Biochemist: Which surface does this nanobody cover on its target, a putative restriction endonuclease domain-containing protein from Cyanobacteriota?

The target sequence is MSVTVPIQAIELTPGSQIIIPNLSWQEFEQILIDLGEKSSSRITYYRGTLEIMSPLALHERPHRIIADIVKVILDIQGRDWEDFGSTTLKRPEIAGIEPDTCFYIQNADKVKGCTNLDLKQYPPPDLAIEADVTSKTTLDAYEAMGVPEVWIYRSKQLKIYLLSNQGYVEIANSPIFPGLPLTELIPQLVQKAIDEGTSRMLRDLRNQFPQL

The starting nanobody is QVQLQESGGGTVQPGGSLKLSCSAAPELYRRLAEIGWFRQAPGQEREFVAGIEVRDGRTYYADSVKGRFTISRDNAMNAVYLQMNSVKAEDTAVYYCAAALVPFSSHRESKYIYWGQGTQVTVSS

Here is the predicted structure of the unmutated complex.
């Protein structure tokens, strides 16, 4: 005998997650509808496995700060970008993921006017950023989307992953930002923002950037 | 990997003087916001001694060394110096050069990502 509860009746403590195996794509989509637009949970689906994670407040600040750093660097460099935030990325029947944030940079022009992000009509984001817990399911979902570059910020370290023919490979230097020592720089900037303020950090970044 | 190179350590009598040097490859040096010195005596935690901002030359000193130690830089030589005067027994420690890519308001060791191997300074009579 089984018991059925609505997904909205489940309360995840911050930092916890649920893994639901053997879930059809249609069941995943129904769960997305049932959670609604107001859910703070992060969702990843890959080939029947659903992961629902409740973020820690401690981990929300780093990805927001990193997104601000990305925007400021691109602005200094005179480059266009579109921040699509946590927009759900889907490959129907295969994968779905809500990034912490995601960016169009090389493809910024191709998403002008986009109101419904359909990966059959639009390229995937050029960059996805994850803070906190990242699973194999997360990277598998990004690979299914074809996101060329994924940043994972965890334990005050930044790791940069580039999509290759054999999946994601950790790299030292981002092709999006060639010549910048991001794996050393971003953790220091995040810590500076936490200790001294995000707006102060961003002003100091602008002042020092020509030397970087 | 050694990214900063210290030199100048040794034995000195109380009240004497010693000059420490820290250098970096030109490509690393030009990216640095701040270079400083930390020291660690046996059984003690590493503590900040002095720091200098590479671009504008602003200096910072721990209270224990103010008036006795002077930090300076030579951007043409990609180097920073610590002039230690009027040394005391309590200055005996391993001195580490350390550097940061961004400026910080505090000088805790966690803010510095590049470190030298350390050079021993011994103050003995």
């Amino acid at each position: 005998m089984s018991v059925t509860v609505p997904i909205q009746a489940i309360e995840l403590t911050p930092g916890s997650q649920i893994i639901i195996p053997n879930l059809s794509w249609q069941e995943f989509e129904q769960i997305l509808i049932d959670l609604g637009e107001k859910s703070s949970s992060r969702i990843t689906y890959y080939r029947g496995t659903l992961e629902i994670m409740s973020p820690l407040a401690l981990h929300e600040r780093p990805h927001r700060i990193i997104a601000d750093i990305v925007k400021v660097i691109l602005d200094i460099q005179g480059r266009d970008w579109e921040d699509f935030g946590s927009t759900t990325l889907k490959r129907p029947e295969i994968a779905g993921i809500e990034p912490d944030t995601c960016f169009y940079i090389q493809n910024a022009d191709k998403v002008k006017g986009c109101t419904n992000l359909d990966l059959k009509q639009y390229p995937p984001p050029d960059l996805a950023i994850e803070a906190d817990v990242t699973s194999k399911t997360t990277l598998d979902a990004y690979e299914a989307m074809g996101v060329p570059e994924v940043w994972i910020y965890r334990s005050k370290q930044l790791k940069i992953y580039l999509l290759s023919n054999q999946g994601y490979v950790e790299i030292a230097n981002s092709p999006i930002f060639p010549g910048l020592p991001l794996t050393e720089l971003i953790p220091q900037l995040v810590q500076k923002a936490i200790d001294e303020g995000t707006s102060r950090m961003l002003r100091d970044l602008r002042n020092q950037f020509p030397q970087l | 990997q050694v990214q900063l190179q210290e030199s100048g350590g040794g034995t000195v009598q109380p009240g004497g003087s010693l000059k420490l040097s820290c250098s970096a490859a030109p490509e690393l040096y030009r990216r640095l916001a701040e270079i400083g010195w930390f020291r660690q005596a046996p059984g003690q935690e590493r503590e900040f001694v002095a720091g200098i901002e590479v671009r504008d030359g602003r200096t910072y000193y721990a209270d224990s060394v103010k008036g006795r130690f002077t930090i300076s830089r030579d951007n043409a030589m990609n180097a920073v110096y610590l002039q230690m005067n009027s040394v005391k027994a309590e200055d005996t420690a391993v001195y580490y050069c350390a550097a940061a890519l961004v400026p910080f308001s505090s000088h805790r060791e966690s803010k510095y990502i590049y470190w030298g191997q350390g050079t021993q300074v011994t103050v003995s009579s």

Structural biologist: It covers a mostly helical patch, where leucines lie among charged side chains and glutamines, plus some adjoining loop residues. All structures and binding effects here are computed predictions, not measurements. Numbering runs sequentially along each chain, without an antibody scheme.

Biochemist: Is the Ser105Thr mutant, in CDR3, worth synthesizing for tighter binding?

Structural biologist: Probably not; predicted binding looks unchanged. Serine hydrogen-bonds to the target's Glu196 through both backbone and side chain. Threonine keeps those bonds and adds some packing, to no evident benefit, so the starting design remains the current lead.

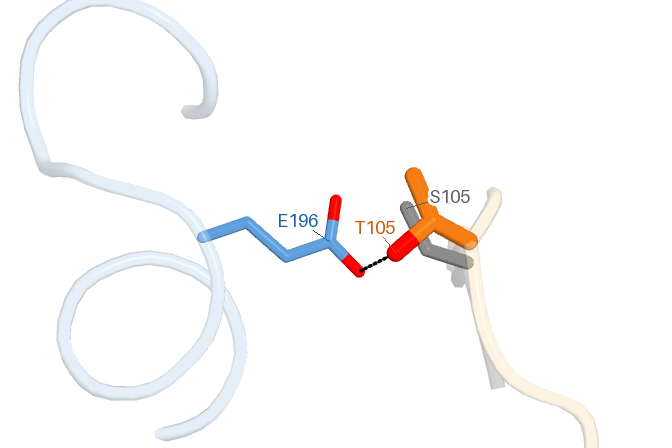
Ser105Thr beside Glu196, with the old side chain gray, the new one orange and target residues blue. The close-ups each come from a single predicted structure, whose polar contacts are dashed; the discussion ignores those that don't recur across predictions.

Biochemist: How would Arg31Phe, in CDR1, change engagement with the target?

Structural biologist: It is predicted to strengthen engagement. Arginine hydrogen-bonds to the backbone of the target's Gly179. Phenylalanine instead lies against Gly179, Leu180, Pro181 and Phe209, keeping a backbone bond to Gln208. This largely nonpolar loop patch seems to suit a ring, and the mutant becomes the current lead.

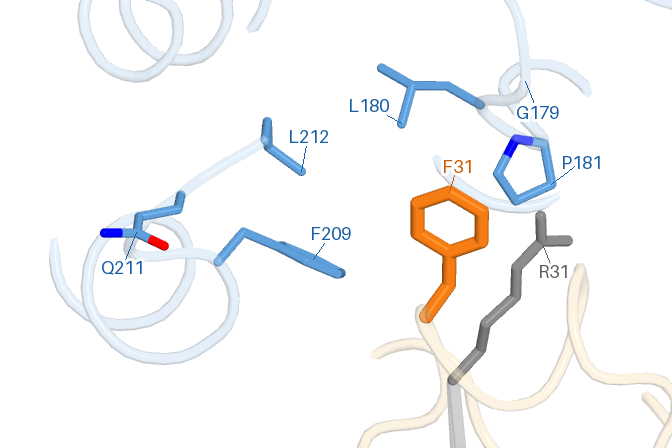
Arg31Phe with the target's Gly179, Leu180, Pro181 and Phe209.

Biochemist: Suppose Ile113His is introduced in CDR3. What happens to binding?

Structural biologist: It would probably weaken sharply. Isoleucine rests against the target's Glu184 and Gln188. The histidine mutant cannot be placed reliably on the target, so there are no new contacts to explain the drop. Isoleucine stays.

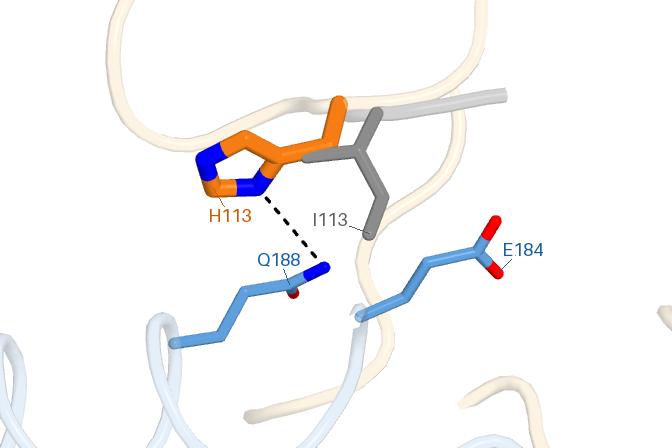
Ile113His with the target's Glu184 and Gln188.

Biochemist: Is Pro103Thr, also in CDR3, worth making?

Structural biologist: Likely yes, as predicted binding improves. Proline hydrogen-bonds to the target's Lys192 only through its backbone. Threonine keeps that bond and adds another through its hydroxyl, while the backbones of binder Leu101 and Lys111 gain bonds to the target's Gln188. The loop may sit better along the helix, and the swap is kept.

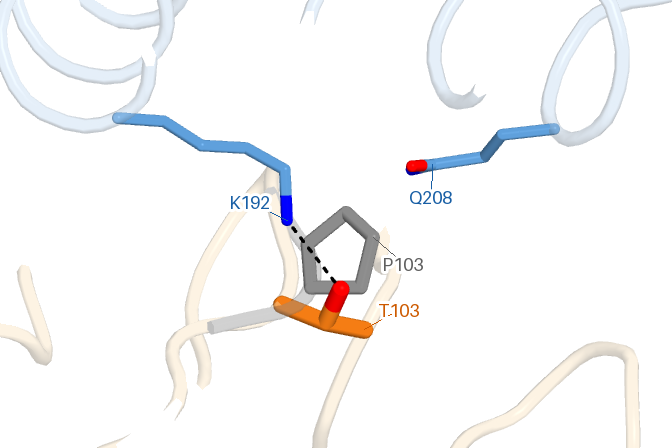
Pro103Thr with the target's Lys192 and Gln208.

Biochemist: What does Ala33Tyr, in CDR1, do to engagement?

Structural biologist: It greatly weakens modelled engagement. Either residue touches the target's Gln208, but with tyrosine, binder Phe31 loses the target's Phe209, and Arg55 in CDR2 loses its hydrogen bond and packing with the target's Asn207. The bulky ring probably pushes its neighbours away, so alanine stays.

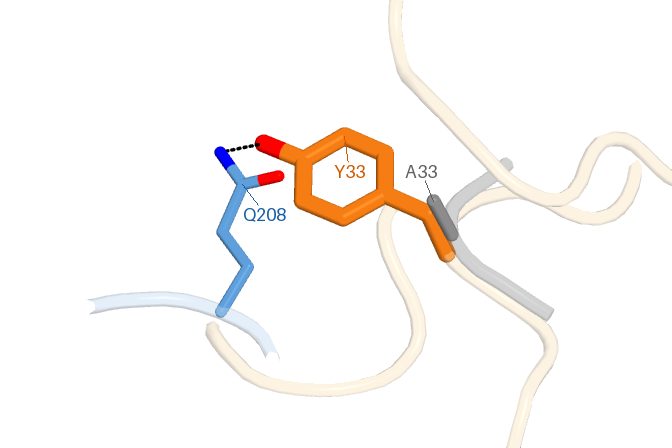
Ala33Tyr beside the target's Gln208.

Biochemist: Suppose Ser105Thr now goes into the current lead. What happens?

Structural biologist: Probably little change in binding. Both residues bond through their backbone to the target's Glu196. Threonine adds packing there, but binder Phe104 loses contact with the target's Gln191. Serine is retained.

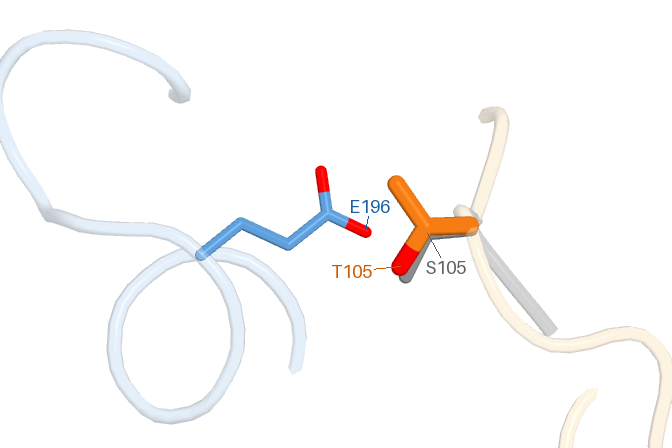
Ser105Thr beside the target's Glu196.

Biochemist: Would Lys111Asp, in CDR3, be worth synthesizing?

Structural biologist: Probably not; computed binding is about the same. Lysine forms a salt bridge with the target's Asp195, whereas aspartate puts a like charge beside it. The backbone bond to the target's Gln188 survives, though, and binder Arg108 gains a salt bridge to Asp195, which may compensate. The current lead keeps lysine.

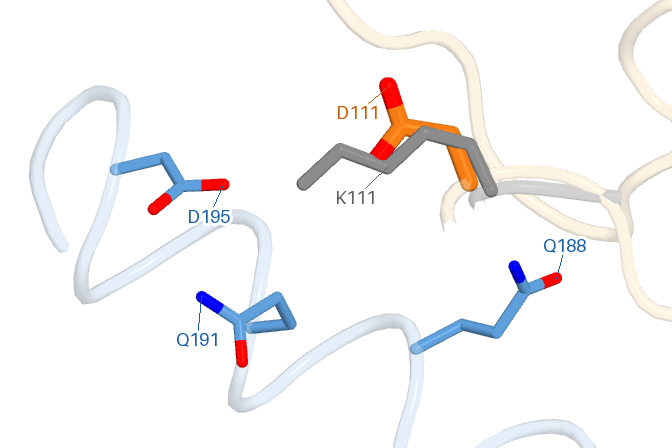
Lys111Asp with the target's Gln188, Gln191 and Asp195.

Biochemist: How would Tyr114Asp, at the end of CDR3, affect engagement?

Structural biologist: It is expected to weaken it. Tyrosine only grazes the target's Pro181 and Glu184, and aspartate makes no lasting contact. Such light contacts explain little, though a negative charge near Glu184 may be unwelcome. Tyrosine stays.

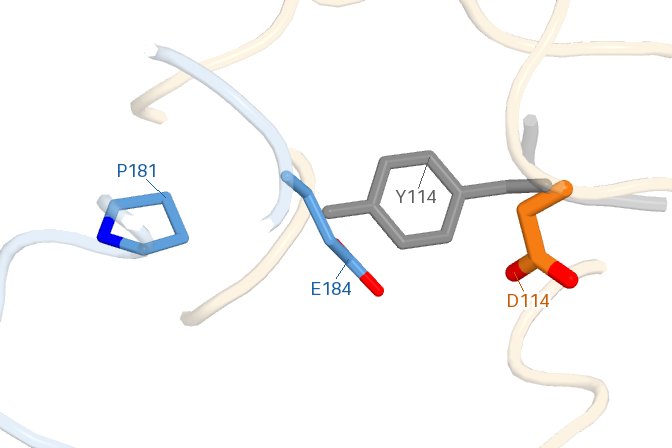
Tyr114Asp with the target's Pro181 and Glu184.

Biochemist: What happens if CDR3 carries Leu101Arg?

Structural biologist: Binding would probably weaken. Leucine sits against the target's Glu184 and Leu185. Arginine keeps those contacts, reaches Pro181 and forms a salt bridge with Glu184, but loses a backbone bond to Gln208. Despite some gains elsewhere, binder Phe104 comes off the target's Gln191 and Lys192, and binder Arg55 stops packing against Asn207. Accommodating arginine seems to cost more than it brings, so leucine stays.

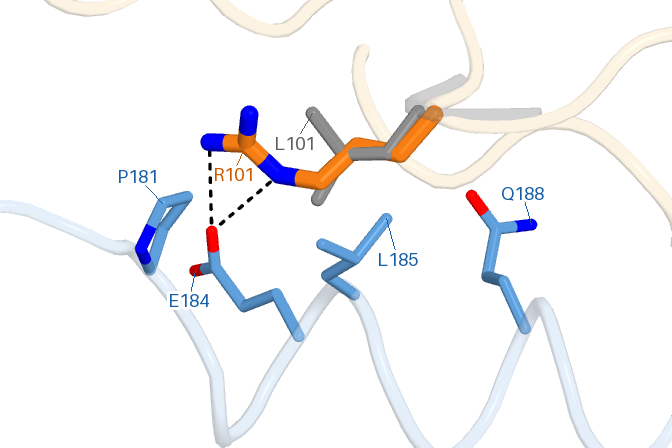
Leu101Arg with the target's Pro181, Glu184, Leu185 and Gln188.

Biochemist: Is Lys111Tyr worth making for a tighter binder?

Structural biologist: Yes, likely worth it; predicted binding improves. Tyrosine replaces the salt bridge to the target's Asp195 with a hydrogen bond, keeps the backbone bond to Gln188 and leans on Gln191. Since lysine and aspartate fare alike, a ring with a polar tip may matter more here than charge. This mutant becomes the current lead.

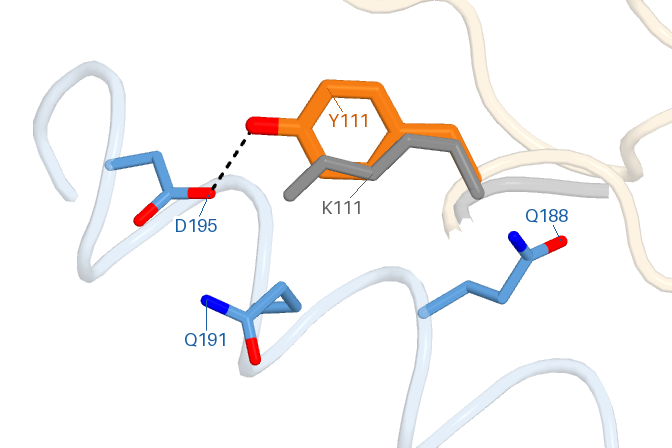
Lys111Tyr with the target's Gln188, Gln191 and Asp195.

Biochemist: How does Phe104Gln, in CDR3, alter engagement?

Structural biologist: It weakens predicted engagement. Phenylalanine lies across the target's Gln191 and Lys192, while glutamine merely brushes Lys192 and Glu196. Binder Leu101 and Tyr111 also lose their backbone bonds to the target's Gln188. The ring probably covers the hydrocarbon stems of those polar side chains better than an amide can, and it is retained.

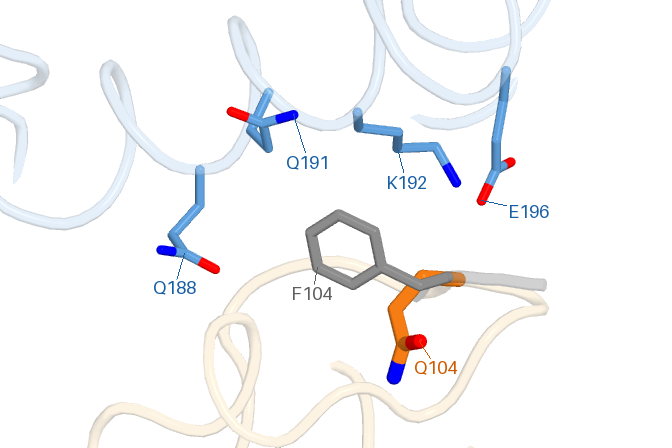
Phe104Gln with the target's Gln188, Gln191, Lys192 and Glu196.

Biochemist: Suppose Val102Asp is introduced in the same loop. What follows?

Structural biologist: Binding would probably weaken a great deal. Valine nestles among the target's Gln188, Leu189 and Lys192. Aspartate gains a salt bridge to Lys192, but sits against nonpolar Leu189 and near the target's Asp204. Burying a charge close to a like charge plausibly outweighs the bridge. Valine stays.

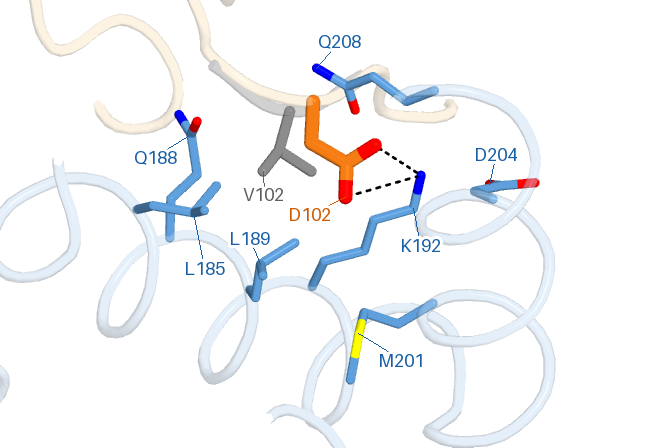
Val102Asp with the target's Gln188, Leu189, Lys192 and Asp204.

Biochemist: Does Ala100Ser, early in CDR3, merit synthesis?

Structural biologist: Likely yes; computed binding improves. Alanine and serine both make only glancing contact with the target's Gln188, so the contacts do not explain the gain. The swap joins the current lead.

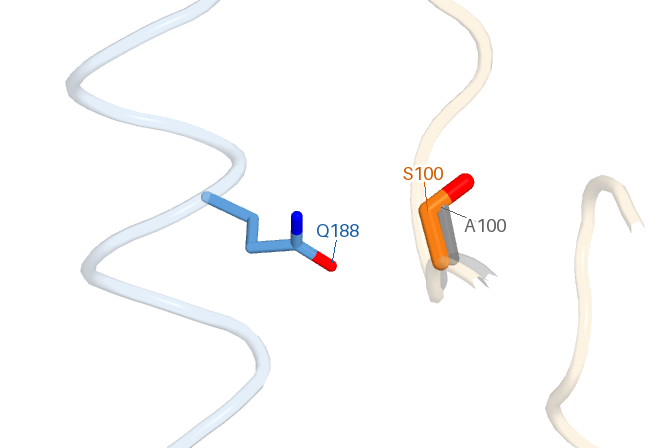
Ala100Ser beside the target's Gln188.

Biochemist: How would the reversal Tyr111Lys change engagement?

Structural biologist: It is predicted to weaken engagement. The salt bridge to the target's Asp195 returns in place of tyrosine's hydrogen bond, and the backbone bond to Gln188 persists. This again suggests that pairing charges with Asp195 is worth less than what tyrosine offers, so tyrosine stays.

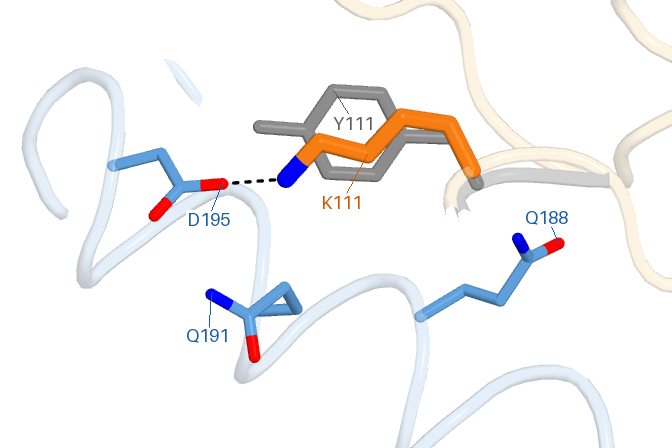
Tyr111Lys with the target's Gln188, Gln191 and Asp195.

Biochemist: What happens to binding with Phe104Asn?

Structural biologist: It would probably weaken. The ring's packing against the target's Gln188, Gln191 and Lys192 gives way to faint contact with Lys192 and Glu196. Binder Ser100 and Tyr111 gain hydrogen bonds, but these apparently cannot replace the ring. As with glutamine, the swap is dropped.

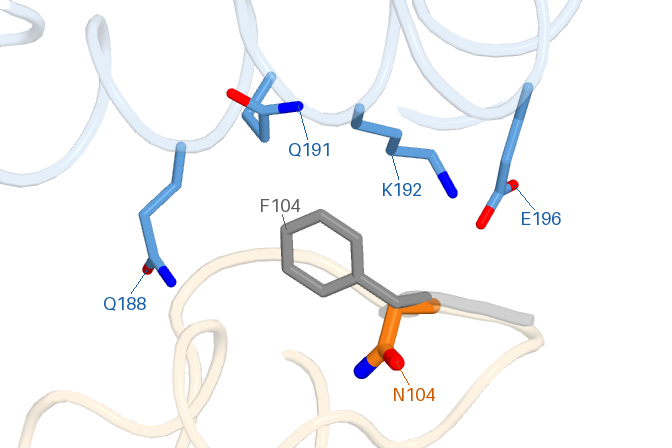
Phe104Asn with the target's Gln188, Gln191, Lys192 and Glu196.

Biochemist: Which design comes out best overall?

Structural biologist: The one carrying Arg31Phe, Ala100Ser, Pro103Thr and Lys111Tyr. It is predicted to bind far better than the start, with a confidently modelled interface.

Its sequence is QVQLQESGGGTVQPGGSLKLSCSAAPELYRFLAEIGWFRQAPGQEREFVAGIEVRDGRTYYADSVKGRFTISRDNAMNAVYLQMNSVKAEDTAVYYCAASLVTFSSHRESYYIYWGQGTQVTVSS

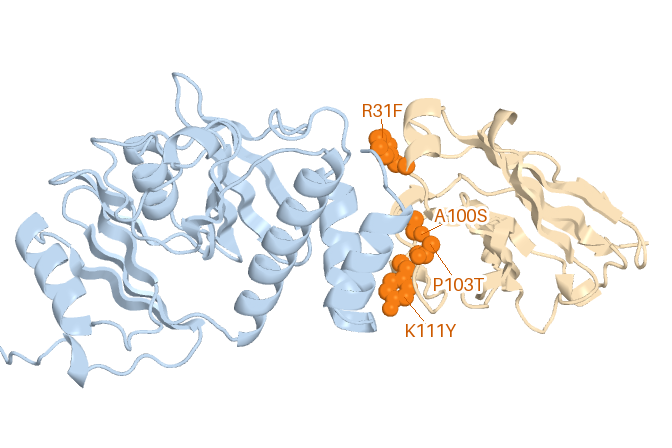
The whole final complex, with the target pale blue, the binder pale orange and side chains that differ from the start as orange spheres.

Biochemist: So what does this target want from a binder?

Structural biologist: The predictions favor CDR3 lying along the target's helix from Glu184 to Glu196, with nonpolar side chains doing much of the packing: the binder's Leu101, Val102, Phe104 and Ile113, supported by Tyr114. They favor hydroxyl groups at binder positions 103 and 111, facing the target's Lys192 and Asp195, and serine at 100 for unclear reasons. Serine or threonine serves at 105, opposite Glu196. Outside CDR3, an aromatic ring at 31 suits the target's Leu180 and Pro181, while binder Arg55 holds the target backbone at Asn207 and Gln208.

They disfavor a bulky ring at binder position 33, amides at 104, histidine at 113, arginine at 101, and aspartate at 102 or 114. Although this surface is rich in charges, no swap that gives the new residue a salt bridge improves predicted binding, so preserving close packing and adding neutral hydrogen bonds looks the better approach.